Biochemist: The target is a bacterial (2Fe-2S)-binding protein: MSWEAICLVSALPVNELQEFMTSDGALVIVMHNALDEIKVYQGLCPHQRRSLADGYLGNNLLTCAAHMWQFDLQNGKGVNGTDCNLASYPTKIDGDQLMIDASAVEANSLW

The starting nanobody is: QVQLQESGGGLVQAGGSLRLSCAASGGTSSFGLMGWFRQAPGKEREFVAASSSIDGSTYYADSVRGRFTISRDNAKNTVYLEMNSLKPEDTAVYYCAAVQILARTGSVPIGLLFWGQGTQVTVSS

Predicted complex (target, then binder):
Amino acid sequence: MSWEAICLVSALPVNELQEFMTSDGALVIVMHNALDEIKVYQGLCPHQRRSLADGYLGNNLLTCAAHMWQFDLQNGKGVNGTDCNLASYPTKIDGDQLMIDASAVEANSLW
Amino acid sequence: QVQLQESGGGLVQAGGSLRLSCAASGGTSSFGLMGWFRQAPGKEREFVAASSSIDGSTYYADSVRGRFTISRDNAKNTVYLEMNSLKPEDTAVYYCAAVQILARTGSVPIGLLFWGQGTQVTVSS
Repeated sequence: MSWEAICLVSALPVNELQEFMTSDGALVIVMHNALDEIKVYQGLCPHQRRSLADGYLGNNLLTCAAHMWQFDLQNGKGVNGTDCNLASYPTKIDGDQLMIDASAVEANSLW
Repeated sequence: QVQLQESGGGLVQAGGSLRLSCAASGGTSSFGLMGWFRQAPGKEREFVAASSSIDGSTYYADSVRGRFTISRDNAKNTVYLEMNSLKPEDTAVYYCAAVQILARTGSVPIGLLFWGQGTQVTVSS
């Protein structure tokens, strides 16, 4: 396991989705929800090579801008006919640093 | 309160055509994505087609590309699906889906996804 800092927790607006890049160039999306939970998922849609940050967020539901694939950001699961889930990253908070462990995570992809 | 009303479903022979309509009403908001899904009996709901108001891009499932055409009338908040060369495999309940844009804060717009009640399409062989 290999922990790296992604961002400051204090820089994460609540109920908004932010995109970051890992040290190895993988895209990730970060959700700081209203329950003060932080979720980190793969940033590319598993169906097509499309950034999920191009989509729409409402009520913890992320809708991809291309094929309207839908993901519940509480748990990363595809819903409403979406065939795949988002890979999640282990996280920890060290002071104000949001850390992730990308070393054991492979983004889900059908492409 | 946003409501989506589908129309245009029905029974048609294989090789035939239908045109579905979906009108969004309620509220004064704009819609970023409008599209169609379908669900055959005993199957999971699947994507059919989508149209983006942002840049006019259209997207299709591989199973319908070349046979179905999505279009929209933004002034009426209405999306259409022209279905040609229909096959028995296209038999399903067709659902309209639309994303109402609420805010453009942050990196990702805030948008709520709404569904219509569905319209039955039956393609006889």

Structural biologist: All structures and outcomes here are computed predictions, plausible but untested by experiment.

Biochemist: I'm tempted to drop the nanobody replacement L33->W, numbered sequentially along the chain. Would I miss a better binder?

Structural biologist: No, drop it; predicted binding declines sharply. L33 in CDR1 nestles against target Y56, A65 and M68. With tryptophan no reliable complex emerges, probably because the ring is too large.

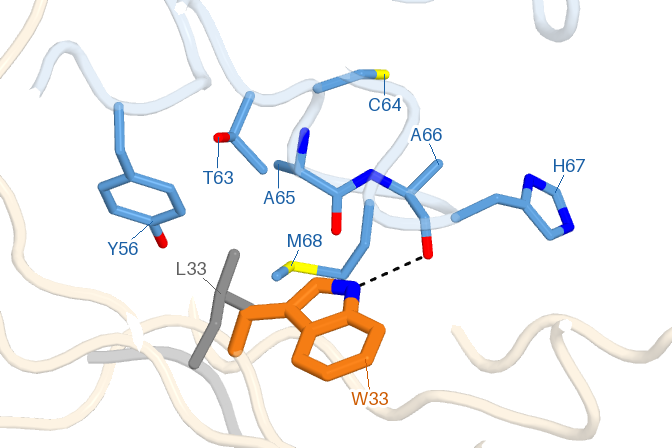
L33->W near target Y56, A65 and M68, with the old side chain gray, the new orange and target residues blue. The close-ups each come from a single predicted structure, whose polar contacts are dashed; the text goes by what most predictions agree on, which may be fewer bonds.

Biochemist: Relative to the parent, our best design so far, is V99->A with L113->I tighter or looser?

Structural biologist: Much looser, by prediction. In CDR3, V99 contacts target Y56 and T63, and L113 meets target L61 and Q70. Shrinking one and rebranching the other leaves no convincing binding mode, though either could be responsible.

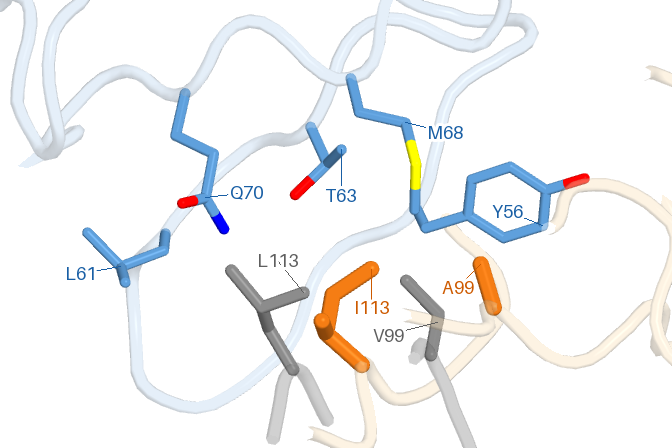
V99->A and L113->I near target Y56, L61, T63 and Q70.

Biochemist: Give a verdict on A97->W with L113->N: tighter, looser or the same?

Structural biologist: Far looser in the model, with no dependable placement. A97 only grazes target M68, so tryptophan may not fit, while polar asparagine may poorly replace leucine against target L61.

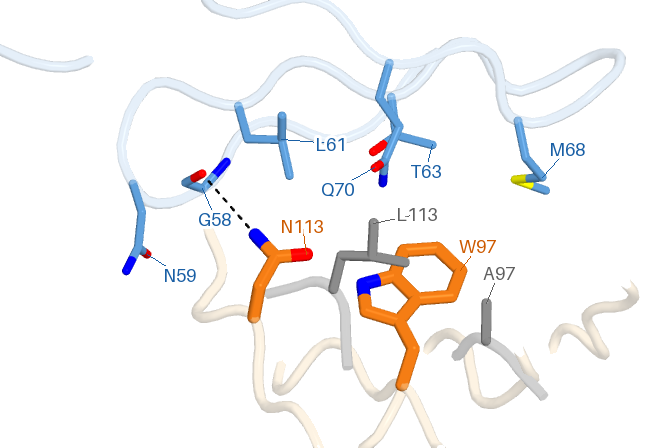
A97->W and L113->N near target L61, M68 and Q70.

Biochemist: Would dropping I54->S mean missing a better binder?

Structural biologist: Yes, keep it; it is predicted to bind better and becomes the parent. I54 in CDR2 only brushes target Y56, and serine makes no lasting contact. Perhaps a small polar residue suits this edge better than an underused hydrophobic one.

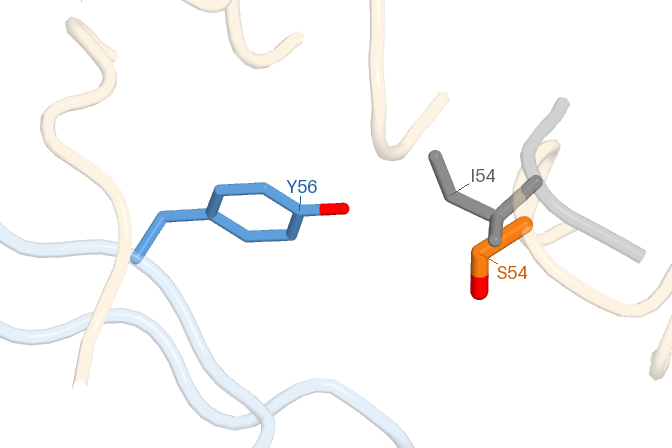
I54->S beside target Y56.

Biochemist: Is G32->L with S107->D tighter or looser than that parent?

Structural biologist: Predicted looser. Binder position 32 skims target Y56 either way. Aspartate keeps serine's hydrogen bonds to the target backbone at L17 and E19 but loses the one to Q18. Binder V99 and L113 also lose contact with target T63 and L61, respectively, suggesting that CDR3 shifts.

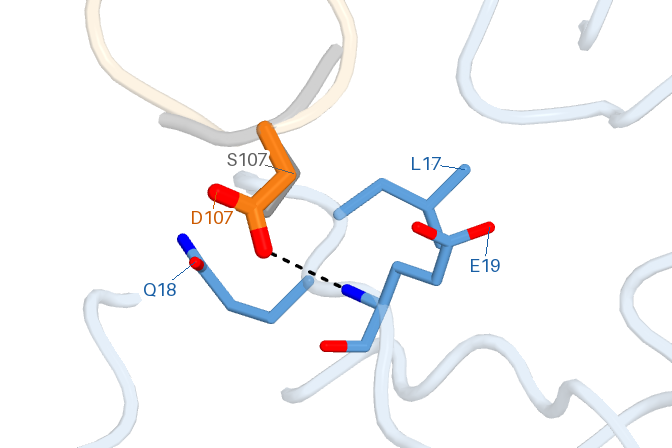
S107->D beside target L17, Q18 and E19.

Biochemist: Your verdict on I101->V?

Structural biologist: About the same predicted binding, so the parent stays. Both side chains rest on target Y56, and isoleucine's extra carbon seems dispensable.

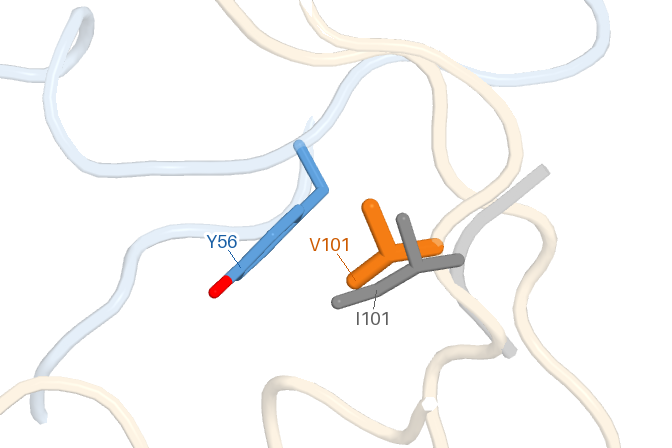
I101->V beside target Y56.

Biochemist: I'm tempted to drop G111->P with L113->I. Would I miss anything?

Structural biologist: No; computed binding falls steeply, and the complex becomes uncertain. G111 makes backbone hydrogen bonds with target L57 and G58, and proline lacks the amide hydrogen for such pairing. Isoleucine may also disturb packing against target L61.

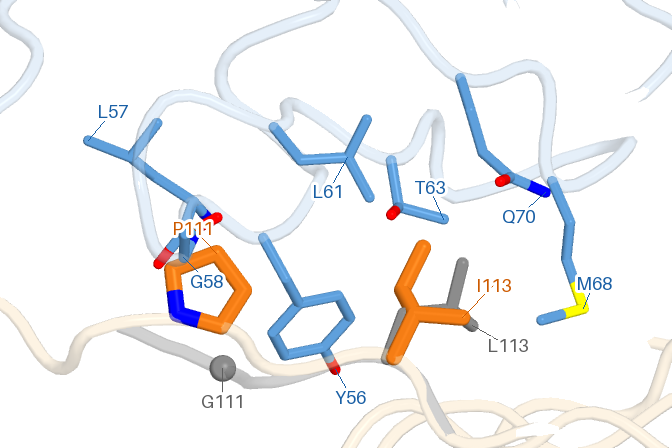
G111->P and L113->I, overlaid on the parent's pose, near target L57, G58, L61 and Q70.

Biochemist: Against the parent, is A97->L with G111->D tighter or looser?

Structural biologist: Much looser in prediction, without a credible docking. Aspartate adds bulk and charge where glycine hugs the target backbone, and leucine may crowd the space near target M68.

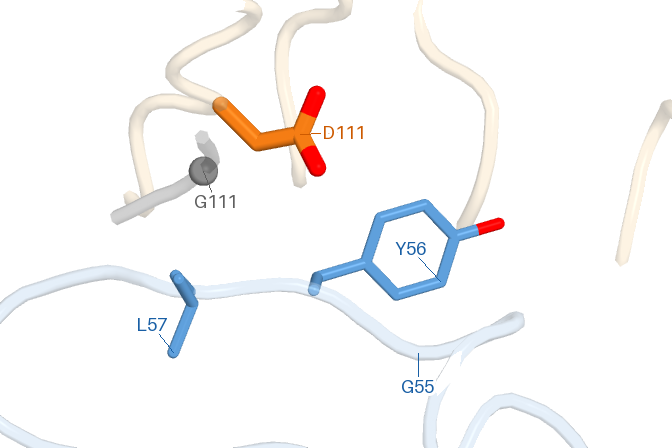
G111->D near target G55, Y56 and L57.

Biochemist: G32->Y with V99->S: tighter, looser or the same?

Structural biologist: Far looser, says the model, which settles on no clear arrangement. Serine probably gives up valine's nonpolar contact with target Y56 and T63, while tyrosine adds a large ring where glycine just reaches that same Y56.

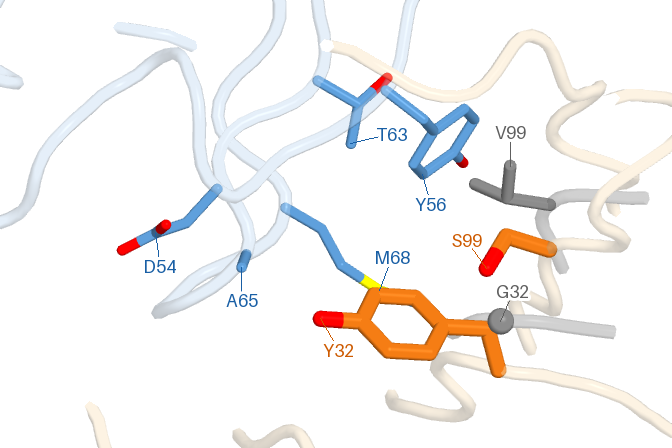
G32->Y and V99->S near target Y56 and T63.

Biochemist: If I drop S57->G with A98->F, do I miss a better binder?

Structural biologist: Yes; predicted binding improves, making this the parent. Binder position 57 has no stable target contact before or after, and F98 loses alanine's faint touch on target M68. However, binder S52 gains a hydrogen bond to the backbone of target A65, so the benefit may come indirectly, through loop positioning.

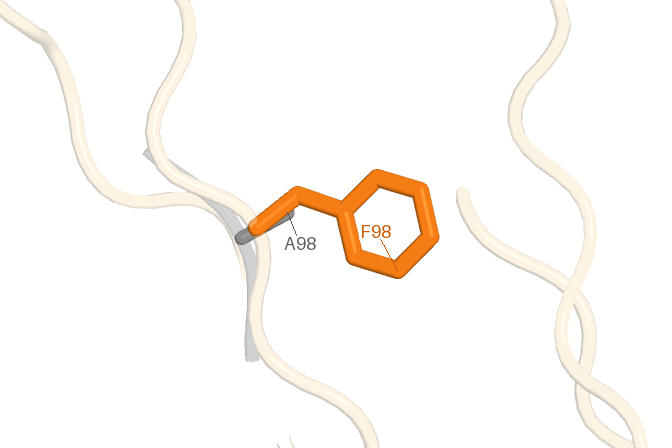
A98->F, with no target residue close enough to draw.

Biochemist: Is G106->H with S107->G tighter or looser than this parent?

Structural biologist: Predicted tighter, and both replacements carry forward. H106 only skims target E16 and Q18. G107 gives up serine's hydrogen bonds to target L17, Q18 and E19, while binder T105 gains contact with target E16. Those contacts don't readily explain the gain; glycine may let the loop relax.

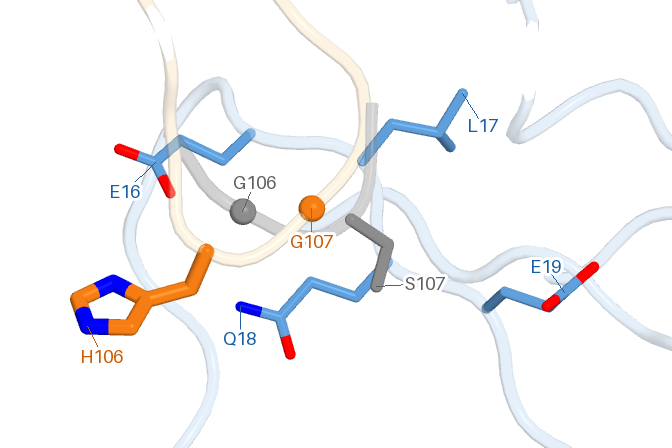
G106->H and S107->G near target E16, L17, Q18 and E19.

Biochemist: What's the verdict on G107->E with G111->F?

Structural biologist: Much looser in the model, with no trustworthy complex. Phenylalanine could obstruct backbone pairing with target L57 and G58, and glutamate could restrict the loop near target L17 and Q18.

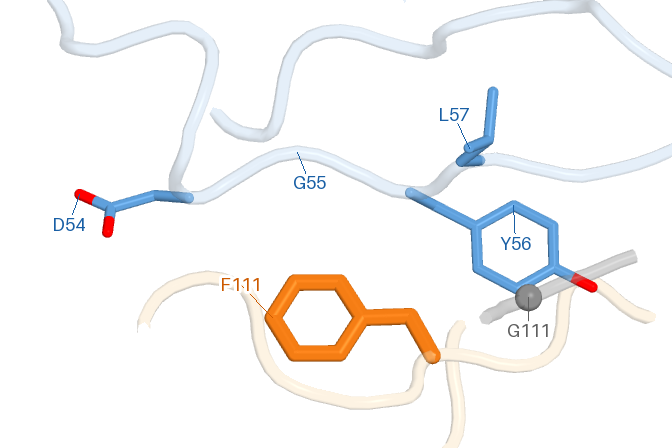
G111->F near target G55, Y56 and L57.

Biochemist: Would leaving out Y59->R cost me a better binder?

Structural biologist: No, it is expected to bind about the same, so Y59 stays. Both residues lie against target A66 and H67. Arginine trades a hydrogen bond to target R50 for a like charge beside it, and binder S52 loses its bond. The retained packing may matter more.

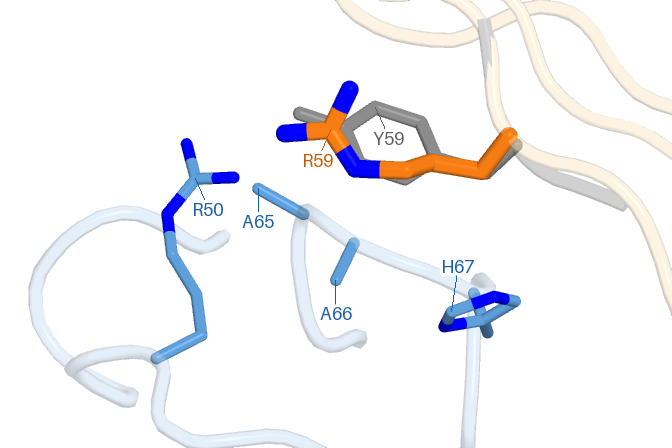
Y59->R near target R50, A66 and H67.

Biochemist: Relative to the parent, is I101->P with G111->P tighter or looser?

Structural biologist: Far looser by prediction, with the binding mode unresolved. I101 normally leans on target Y56, and G111 pairs with target L57 and G58. Two prolines remove backbone donors and probably distort CDR3.

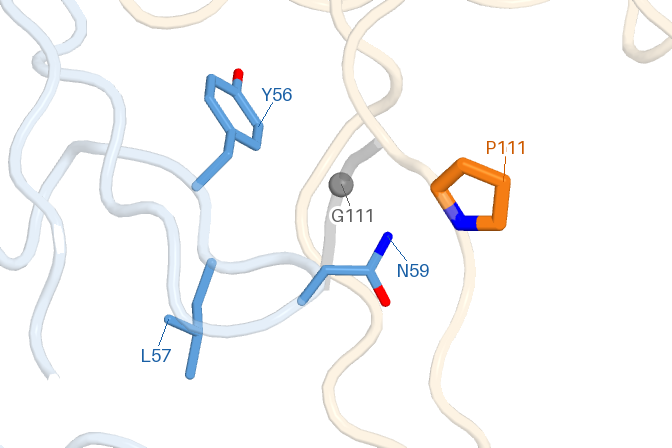
G111->P, overlaid on the parent's pose, near target Y56, L57 and N59.

Biochemist: Give a verdict on S54->F with V108->I.

Structural biologist: Much looser, as modelled. I108 keeps valine's backbone bond to target L17 and its packing against L17, A53 and Y56. Binder S54 grazes target R50, Y56 and A65, whereas phenylalanine presses on target D54, and binder S52 loses its bond. A greasy ring beside a carboxylate may be unfavorable, but I can't exclude crowding by isoleucine.

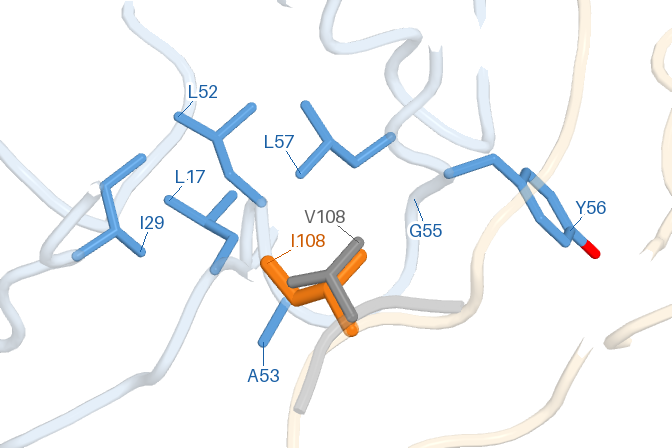
V108->I near target L17, A53 and Y56.

Biochemist: I'm tempted to drop G35->I with S54->W. Would I miss an improvement?

Structural biologist: No; predicted binding drops heavily, with no reliable fit. G35 lies just within reach of target M68, and S54 of target R50, Y56 and A65. Either spot may lack room for a large side chain.

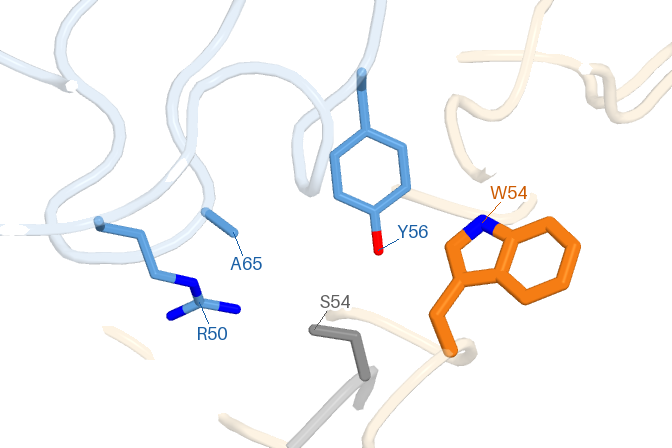
S54->W near target R50, Y56 and A65.

Biochemist: Is L33->F with G35->Y tighter or looser than the parent?

Structural biologist: Far looser in prediction, and its placement is uncertain. Both binder positions adjoin target M68, so two aromatic rings probably overfill a space that leucine and glycine suit.

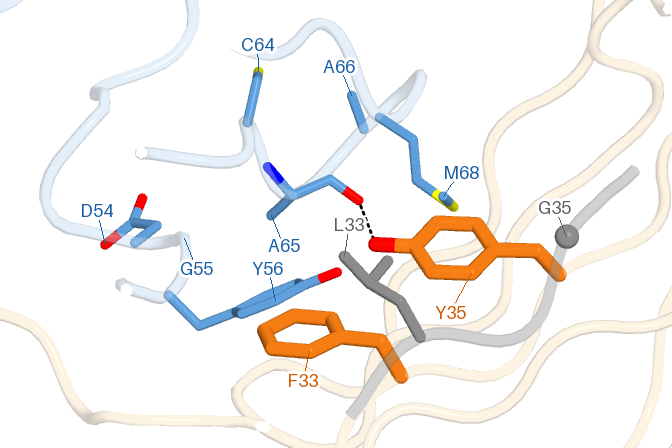
L33->F and G35->Y near target Y56, A65 and M68.

Biochemist: F98->A: tighter, looser or the same?

Structural biologist: About the same, as computed, so F98 stays. Neither residue holds a target contact here, although binder S52 loses its bond. Phenylalanine thus seems dispensable, hinting that S57->G mattered more in their joint design.

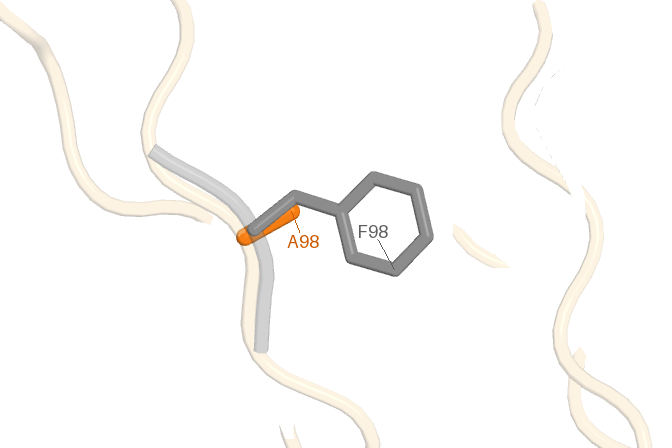
F98->A, with no target residue near enough to show.

Biochemist: Would dropping Y59->I with G107->S mean missing a better binder?

Structural biologist: No, drop it; expected binding declines greatly. Isoleucine still contacts target A66 and H67 but loses the hydrogen bond to R50, and binder S52 loses its bond too. S107 bonds to the backbone of target L17 and contacts Q18. Y59->R tolerates the same losses, so isoleucine's branched shape or the missing glycine may be responsible.

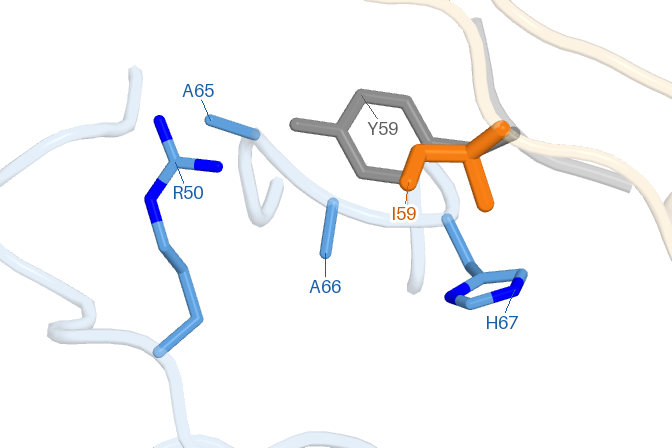
Y59->I near target R50, A66 and H67.

Biochemist: Which design comes out best?

Structural biologist: The one carrying I54->S, S57->G, A98->F, G106->H and S107->G: QVQLQESGGGLVQAGGSLRLSCAASGGTSSFGLMGWFRQAPGKEREFVAASSSSDGGTYYADSVRGRFTISRDNAKNTVYLEMNSLKPEDTAVYYCAFVQILARTHGVPIGLLFWGQGTQVTVSS

It is predicted to bind far better than the starting nanobody, with moderate confidence in its interface.

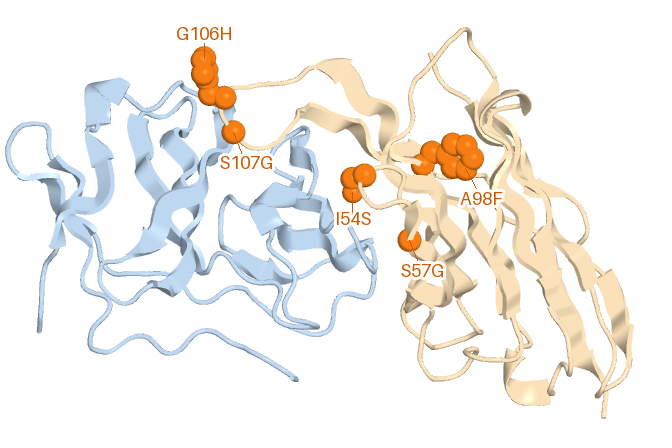
The final complex, with the target pale blue, the binder pale orange and side chains changed from the start as orange spheres.

Biochemist: So what does this target want from a binder?

Structural biologist: The predictions favor nonpolar packing around target Y56, from binder L33, V99, I101, V108 and P109, and around target M68, from binder L33, F37, F47 and A50. Valine also serves at 101. They favor keeping binder L113 against target L61 and Q70, and tyrosine or arginine at 59 against target A66 and H67. In the final model, binder D55 forms a salt bridge with target R50, while the backbones of binder V108, P109 and G111 hydrogen-bond to target L17, L57 and G58.

The predicted gains come around that core, in designs with serine at binder position 54 and glycine at 57 and 107. The predictions argue against bulk at 33, 35, 54 and 97, shrinking V99, and replacing G111 or L113, although most of those warnings rest on paired replacements.